# A nanobody on the helical surface of a DUF3168 protein

The surface that this nanobody covered on its target, a DUF3168 domain-containing protein, consisted of two helical stretches rich in alanine and leucine, bordered by loops and a few strand residues. Small nonpolar side chains lay among tyrosines, amides and basic groups, offering both packing surface and hydrogen bonds.

Target sequence: MTLIVHPDVDQLAVDYFANALAAQGHAQHVGKKVPTKNRPDRFLRVFSNGGPDVSLIATRAQIVAQLYDIDGPRCAATANLVAGLGKAAVGYLFDGYPHVAEARKLGGPTDLDDPDVKTHVRYQVVLEWLIRAKH

Starting nanobody sequence: EVQLVESGGGLVQAGGSLRLFCAASGFTFSDYWMAWLRQAPGKRREWVALISPEGGAIYAKSVKDRFTISRDNAKNTVSLQMNSLKPEDTAIYFCAKLDLDDDRGSYSWGQGTQVTVSS

Predicted complex (target, then binder):
Amino acid sequence: MTLIVHPDVDQLAVDYFANALAAQGHAQHVGKKVPTKNRPDRFLRVFSNGGPDVSLIATRAQIVAQLYDIDGPRCAATANLVAGLGKAAVGYLFDGYPHVAEARKLGGPTDLDDPDVKTHVRYQVVLEWLIRAKH
Amino acid sequence: EVQLVESGGGLVQAGGSLRLFCAASGFTFSDYWMAWLRQAPGKRREWVALISPEGGAIYAKSVKDRFTISRDNAKNTVSLQMNSLKPEDTAIYFCAKLDLDDDRGSYSWGQGTQVTVSS
């Protein structure tokens, strides 16, 4: 039996966007959760919302990217950048393997307030990545 | 018609350097993200480096600090400086235009240039 090793899709997304945003001059906190202590003025929350397996080695994953910023116009600009970067992830290497085989935007950027984070504007982008397991 | 012509590939010893060049035509070069992709024998194509119209560069972790992508919007060229080459860098390297016009990211790439790194 061949061992199939699926990647941590959340960590793959966090790793990709942290590197990509920094390279574009928009370095900021990137993580799976909203920071609760020493909350930055701007940050990205990104996580996988799951999705169906399309084969033994491939999963179609929905990636939710939520841009938070105290500055509304800057948040909107960063959300447009994240939409482009999300589509540009095709072939991204994680753990030495190009796990992202396809990347598309499903929706956004959408101005979508977070009632629990009133100091920040939030924009949301939804992506779909086809993730291949290392095998 | 989009045309991407790579050059500068060759055989080099491990630890050596090469510089790849790409001449682009058939589109408004300064509007598009450009990339270098590579494909080793029996492996999937992967991106190596990506550069925005404004010059912001993103690198695969395996080449960061060894490779430098750059572009000249006046000359419609992209280059890749490759230092500290390793045998695992052996691949066909493709210059690529990243299309983000649709919902889906996609690449258009040239015929490629072979880079072979001997141990």

Every structure and effect described here came from a computed assessment of the interface, not from measurement. Residues are numbered sequentially along each chain, without an antibody numbering scheme.

In the starting design, which served as the first lead, the binder's CDR1 and CDR2 loops faced the helices. CDR3 ran past target Lys87 to a strand, while framework residues covered the target loop from Val90 to Leu93.

## 1. I58W and L100D

With I58W and L100D, the modelled interface deteriorated sharply. Binder Ile58 in CDR2 had rested on target Ala20 and Ala23, while Leu100 in CDR3 had lain against target Lys87 and hydrogen-bonded to it through the backbone. The mutant could not be placed reliably, so the effects of added bulk and added charge remained unresolved.

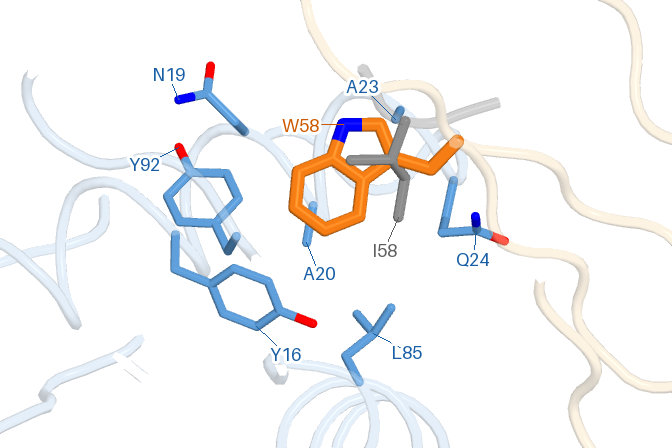
I58W near target Tyr16, Ala20, Ala23 and Tyr92, with the old side chain gray, the new one orange and target residues blue. These views use one predicted model apiece and draw its polar contacts as dashes; the text follows the consensus of the predictions, so the two can differ.

## 2. A57S and R104S

The replacements A57S and R104S caused a large deterioration. Binder Ala57 had only grazed the target, whereas binder Arg104 had formed a salt bridge with target Glu102 while lying against the target's own Arg104. Losing the bridge may have outweighed any relief of charge repulsion, but no dependable binding mode emerged to confirm this.

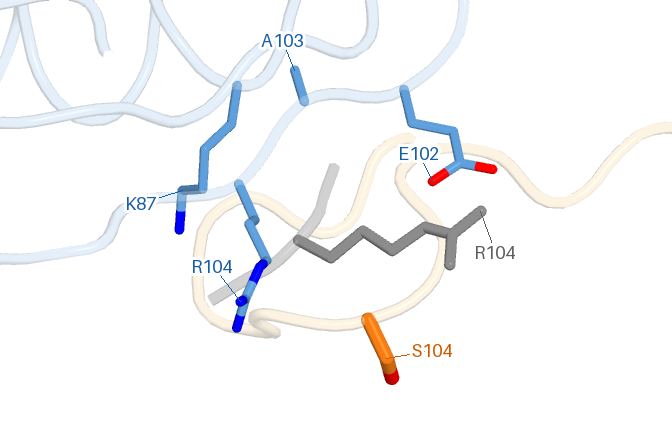
Binder R104S beside target Glu102, Ala103 and Arg104.

## 3. W33S and I58T

Combining W33S with I58T made the modelled interface far worse. Binder Trp33 in CDR1 had covered target Gln24 and Leu85, and Ile58 the two helical alanines. Smaller, more polar side chains would be expected to bury less of this surface, although the mutant's position was too uncertain to show it.

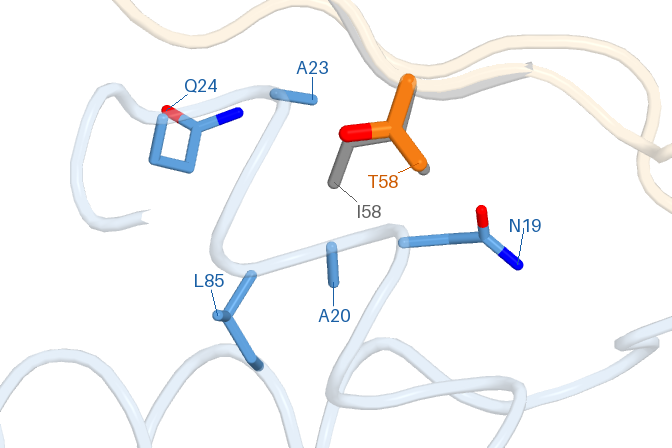
I58T, laid onto the lead's pose, near target Ala20 and Ala23.

## 4. W33F and L100V

The interface deteriorated severely in the W33F, L100V mutant. Both replacements kept hydrophobic character but shrank side chains that had touched target Gln24, Leu85 or Lys87. No clear pose was predicted, which suggested that hydrophobicity alone was insufficient at one or both sites.

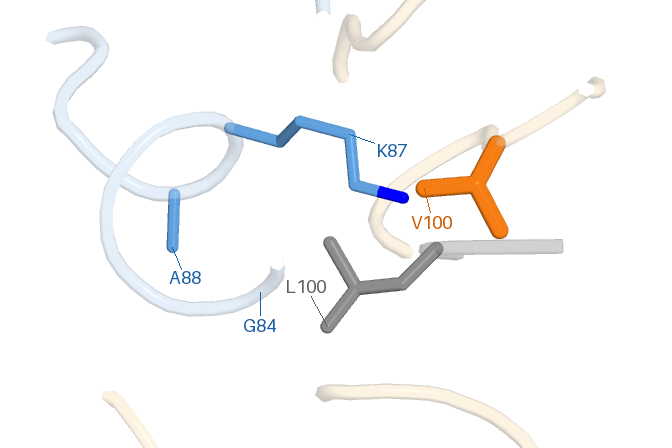
L100V alongside target Gly84, Lys87 and Ala88.

## 5. L50Y and G105W

A large deterioration followed L50Y and G105W. Binder Leu50 had scarcely reached target Ala88, and binder Gly105 had shared a main-chain hydrogen bond with target Ala103. Such a close backbone approach may have left little room for a side chain, but without a reliable pose neither replacement could be singled out.

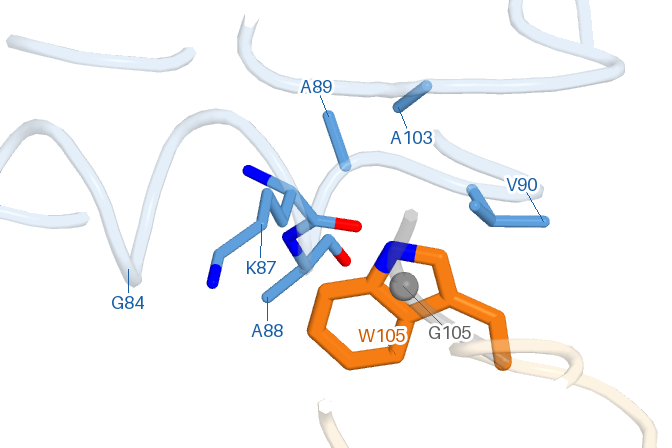
G105W, superimposed on the lead's pose, among target Lys87, Ala88 and Ala103.

## 6. D103F and R104K

Under D103F and R104K, the modelled interface deteriorated greatly. Binder Asp103 had bonded backbone to backbone with target Lys105, next to the salt bridge from binder Arg104. Lysine preserved the charge but not arginine's flat guanidinium group, and phenylalanine might have altered the loop's shape. The new contacts could not be established.

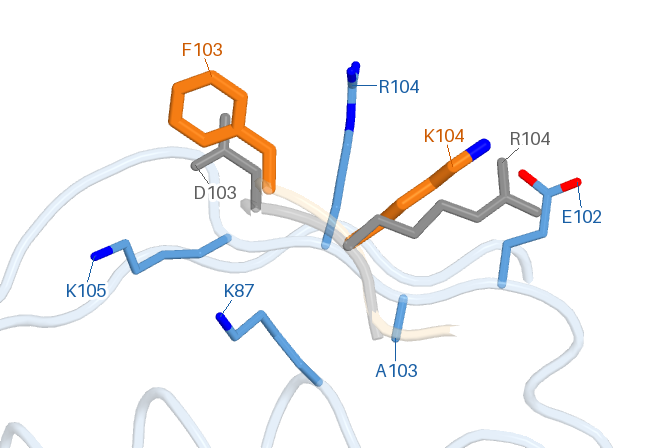
Binder D103F and R104K against the target stretch from Glu102 to Lys105.

## 7. A57Y and D102N

The mutant carrying A57Y and D102N showed a plain deterioration. Binder Tyr57 gained a backbone hydrogen bond to target Gln24, but binder Ser52 and Gly56 lost their bonds to that residue. In CDR3, Asn102 only brushed target Lys87, to which the Asp102 backbone had bonded. The gain apparently did not repay the losses.

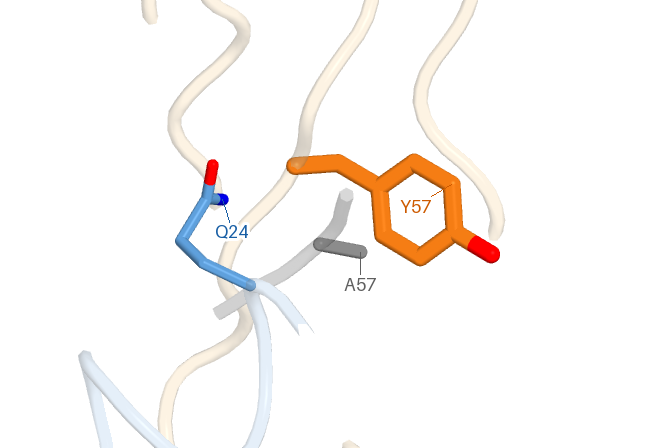
A57Y next to target Gln24.

## 8. L100Y and G105N

Introducing L100Y with G105N left the interface much poorer. The original binder residues had made backbone hydrogen bonds to target Lys87 and Ala103, respectively. Such bonds depend on loop conformation, which either larger side chain could have disturbed, though the prediction gave no trustworthy arrangement to inspect.

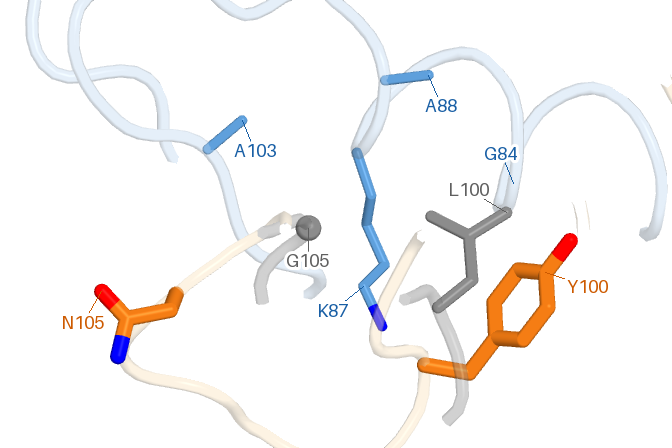
L100Y and G105N near target Lys87 and Ala103.

## 9. I58V and L100I

The pair I58V and L100I brought a steep deterioration. Valine offered target Ala20 and Ala23 one carbon fewer, and isoleucine moved a branch point beside target Lys87. The earlier contacts did not explain why such modest changes left the binder without a well-defined position.

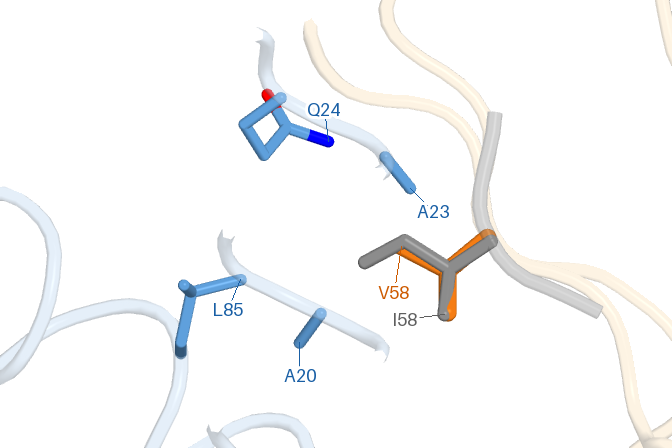
I58V facing target Ala20 and Ala23.

## 10. L98P and D103G

After L98P and D103G, the modelled interface deteriorated heavily, and the starting design remained the current lead. Binder Leu98 had sat on target Ala88, and the Asp103 backbone had paired with target Lys105. Proline restricts a backbone and glycine loosens it, so either might have reshaped CDR3. No credible pose was obtained.

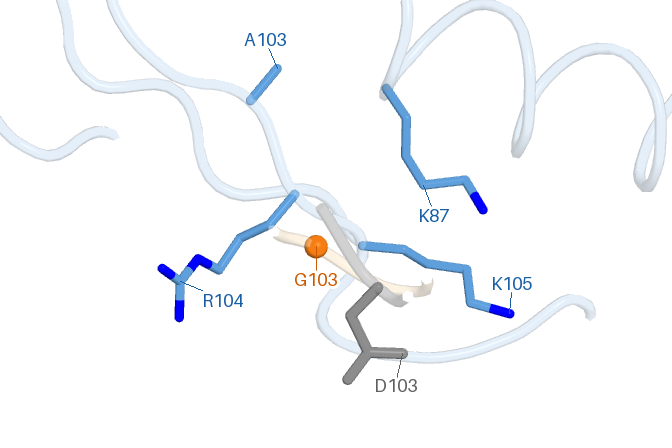
D103G, overlaid on the lead's pose, near target Arg104 and Lys105.

## 11. S52R and I58W

With S52R and I58W, the modelled interface improved greatly, and this mutant became the current lead. Binder Arg52 kept the hydrogen bond to target Gln24, and its longer side chain also lay against Gln24 and Leu81. Binder Trp58 still covered target Ala20 and Ala23 but extended to Tyr16, Asn19 and Tyr92. Small alanines plausibly left room for a broad ring to reach these neighbours.

Elsewhere, binder Trp33 gained contact with target Leu81 and Gly84, and binder Arg44 bonded to target His135. The binder gave up the backbone bonds from Gly56 and Asp103, along with the packing of Leu100 against target Lys87. Since I58W had also been present in mutant 1, its value seemed to depend on the accompanying replacement, and the gain could be assigned only to the pair.

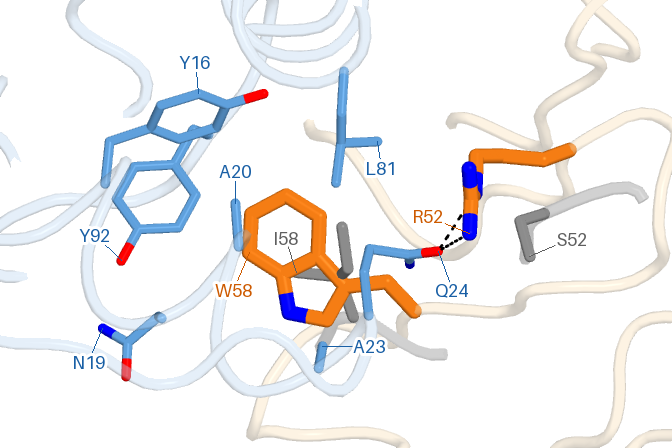
S52R and I58W with target Tyr16, Asn19, Ala20, Ala23, Gln24, Leu81 and Tyr92.

## 12. G56N and L100D

Adding G56N and L100D improved the interface, and both were carried into the current lead. Before and after, binder residue 56 only skimmed target Gln24, as residue 100 did target Lys87, so the contacts did not explain the gain. Attraction between aspartate and lysine was one possibility. Unlike in mutant 1, the leucine being replaced had already lost its packing role.

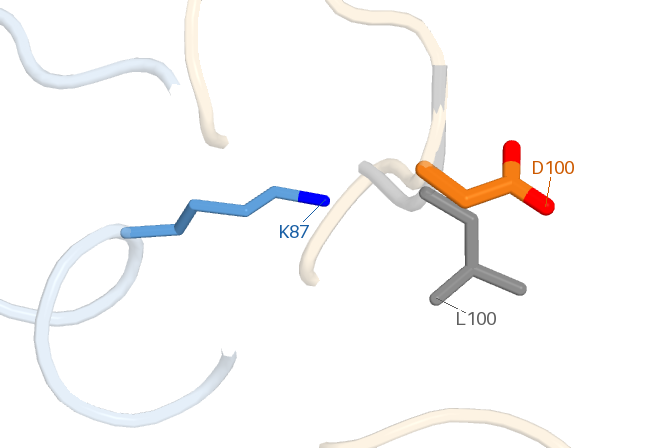
L100D beside target Lys87.

## 13. N56L and Y107G

The replacements N56L and Y107G made the interface far worse than that of the current lead. Binder Asn56 had been peripheral, but Tyr107 had covered target Ala88 and Val90 and hydrogen-bonded to the Ala88 backbone. Removing this ring seemed the likelier cause, although it was not tested alone and the mutant's placement was uncertain.

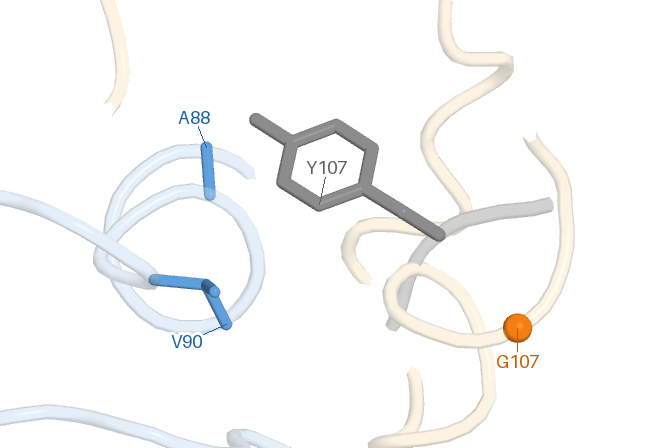
Y107G, mapped onto the lead's pose, by target Ala88 and Val90.

## 14. R52F and Y107F

The modelled interface deteriorated sharply with R52F and Y107F. Binder Phe52 lay against target Gln24, Leu81 and Leu85, and Phe107 still covered target Ala88 and Val90. Neither ring could supply its predecessor's hydrogen bond, and binder Leu37 lost contact with target Val90. Nonpolar packing apparently could not substitute for one or both bonds.

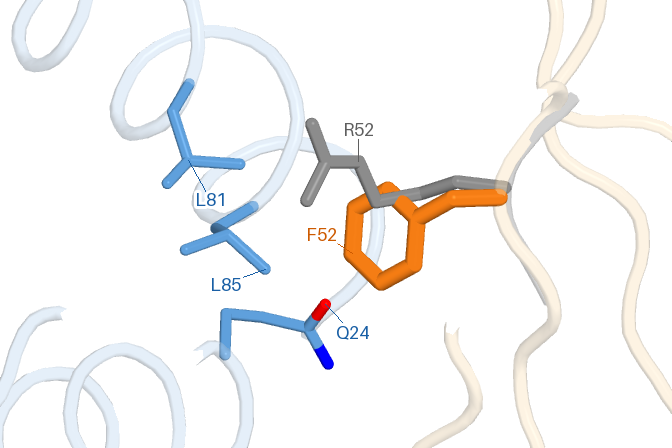
R52F among target Gln24, Leu81 and Leu85.

## 15. W33F and R52Q

Together, W33F and R52Q produced a large deterioration. Binder Phe33 retained target Gly84 but no longer reached Leu81 or Leu85. Binder Gln52 kept the bond to target Gln24 and rested against it, yet also lost Leu81. Packing by binder Leu37, Trp47 and Ser106 diminished as well. Preserving the bond was thus insufficient, perhaps because the target leucines were left uncovered.

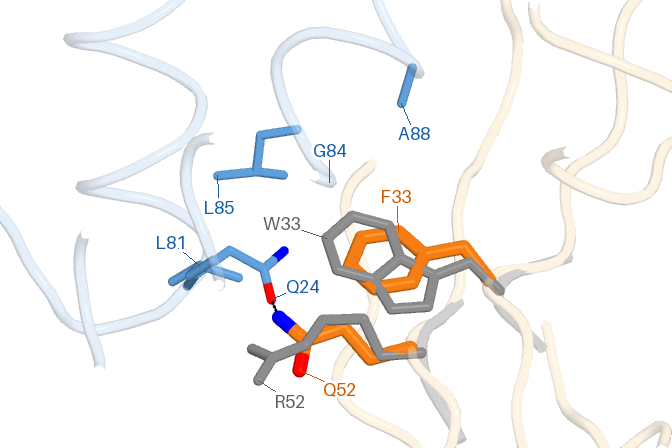
W33F and R52Q opposite target Gln24, Leu81, Gly84 and Leu85.

## 16. D100Y and S106F

For D100Y with S106F, the result was a severe deterioration. Binder Ser106 had nestled against target Lys87 and bonded to its backbone, while Asp100 had made only glancing contact with that lysine. The replacements removed the serine hydroxyl and a negative charge and may have crowded the site, but no reliable pose was available to show how.

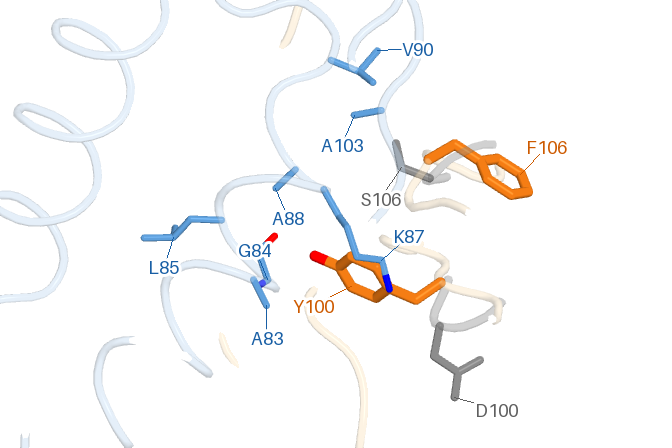
D100Y and S106F, laid onto the lead's pose, around target Lys87, Ala88 and Val90.

## The final design and what the target favored

The best design was mutant 12, which carried S52R, G56N, I58W and L100D. Its interface was confidently predicted and far better than that of the starting design.

Final sequence: EVQLVESGGGLVQAGGSLRLFCAASGFTFSDYWMAWLRQAPGKRREWVALIRPEGNAWYAKSVKDRFTISRDNAKNTVSLQMNSLKPEDTAIYFCAKLDDDDDRGSYSWGQGTQVTVSS

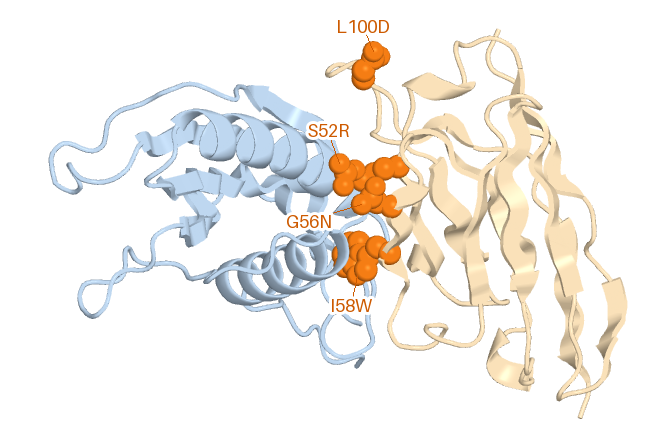
The whole final complex, with the target pale blue, the binder pale orange and side chains that differ from the start as orange spheres.

On the helices, the predictions favored broad or long binder side chains: Trp33 over target Leu81, Gly84 and Leu85, and Trp58 across target Ala20, Ala23 and the nearby tyrosines. Trp58 was favored in company with Arg52, which both bonded to target Gln24 and reached Leu81.

In CDR3, the preferred design set Leu98 against target Lys87 and Ala88, with hydroxyl-bearing Ser106 and Tyr107 bonding to their backbone. Polar Asn56 and Asp100 suited the binder's margins once Arg52 and Trp58 were present. Framework Leu37, Arg44, Glu46 and Trp47 also contacted the target but were never varied.

The predictions disfavored mutants that shrank binder residue 33 or 58, removed hydrogen-bonding groups at 52, 106 or 107, or altered the starting CDR3 from Asp102 to Gly105. Because every replacement came with a partner, these preferences described combinations more securely than single residues.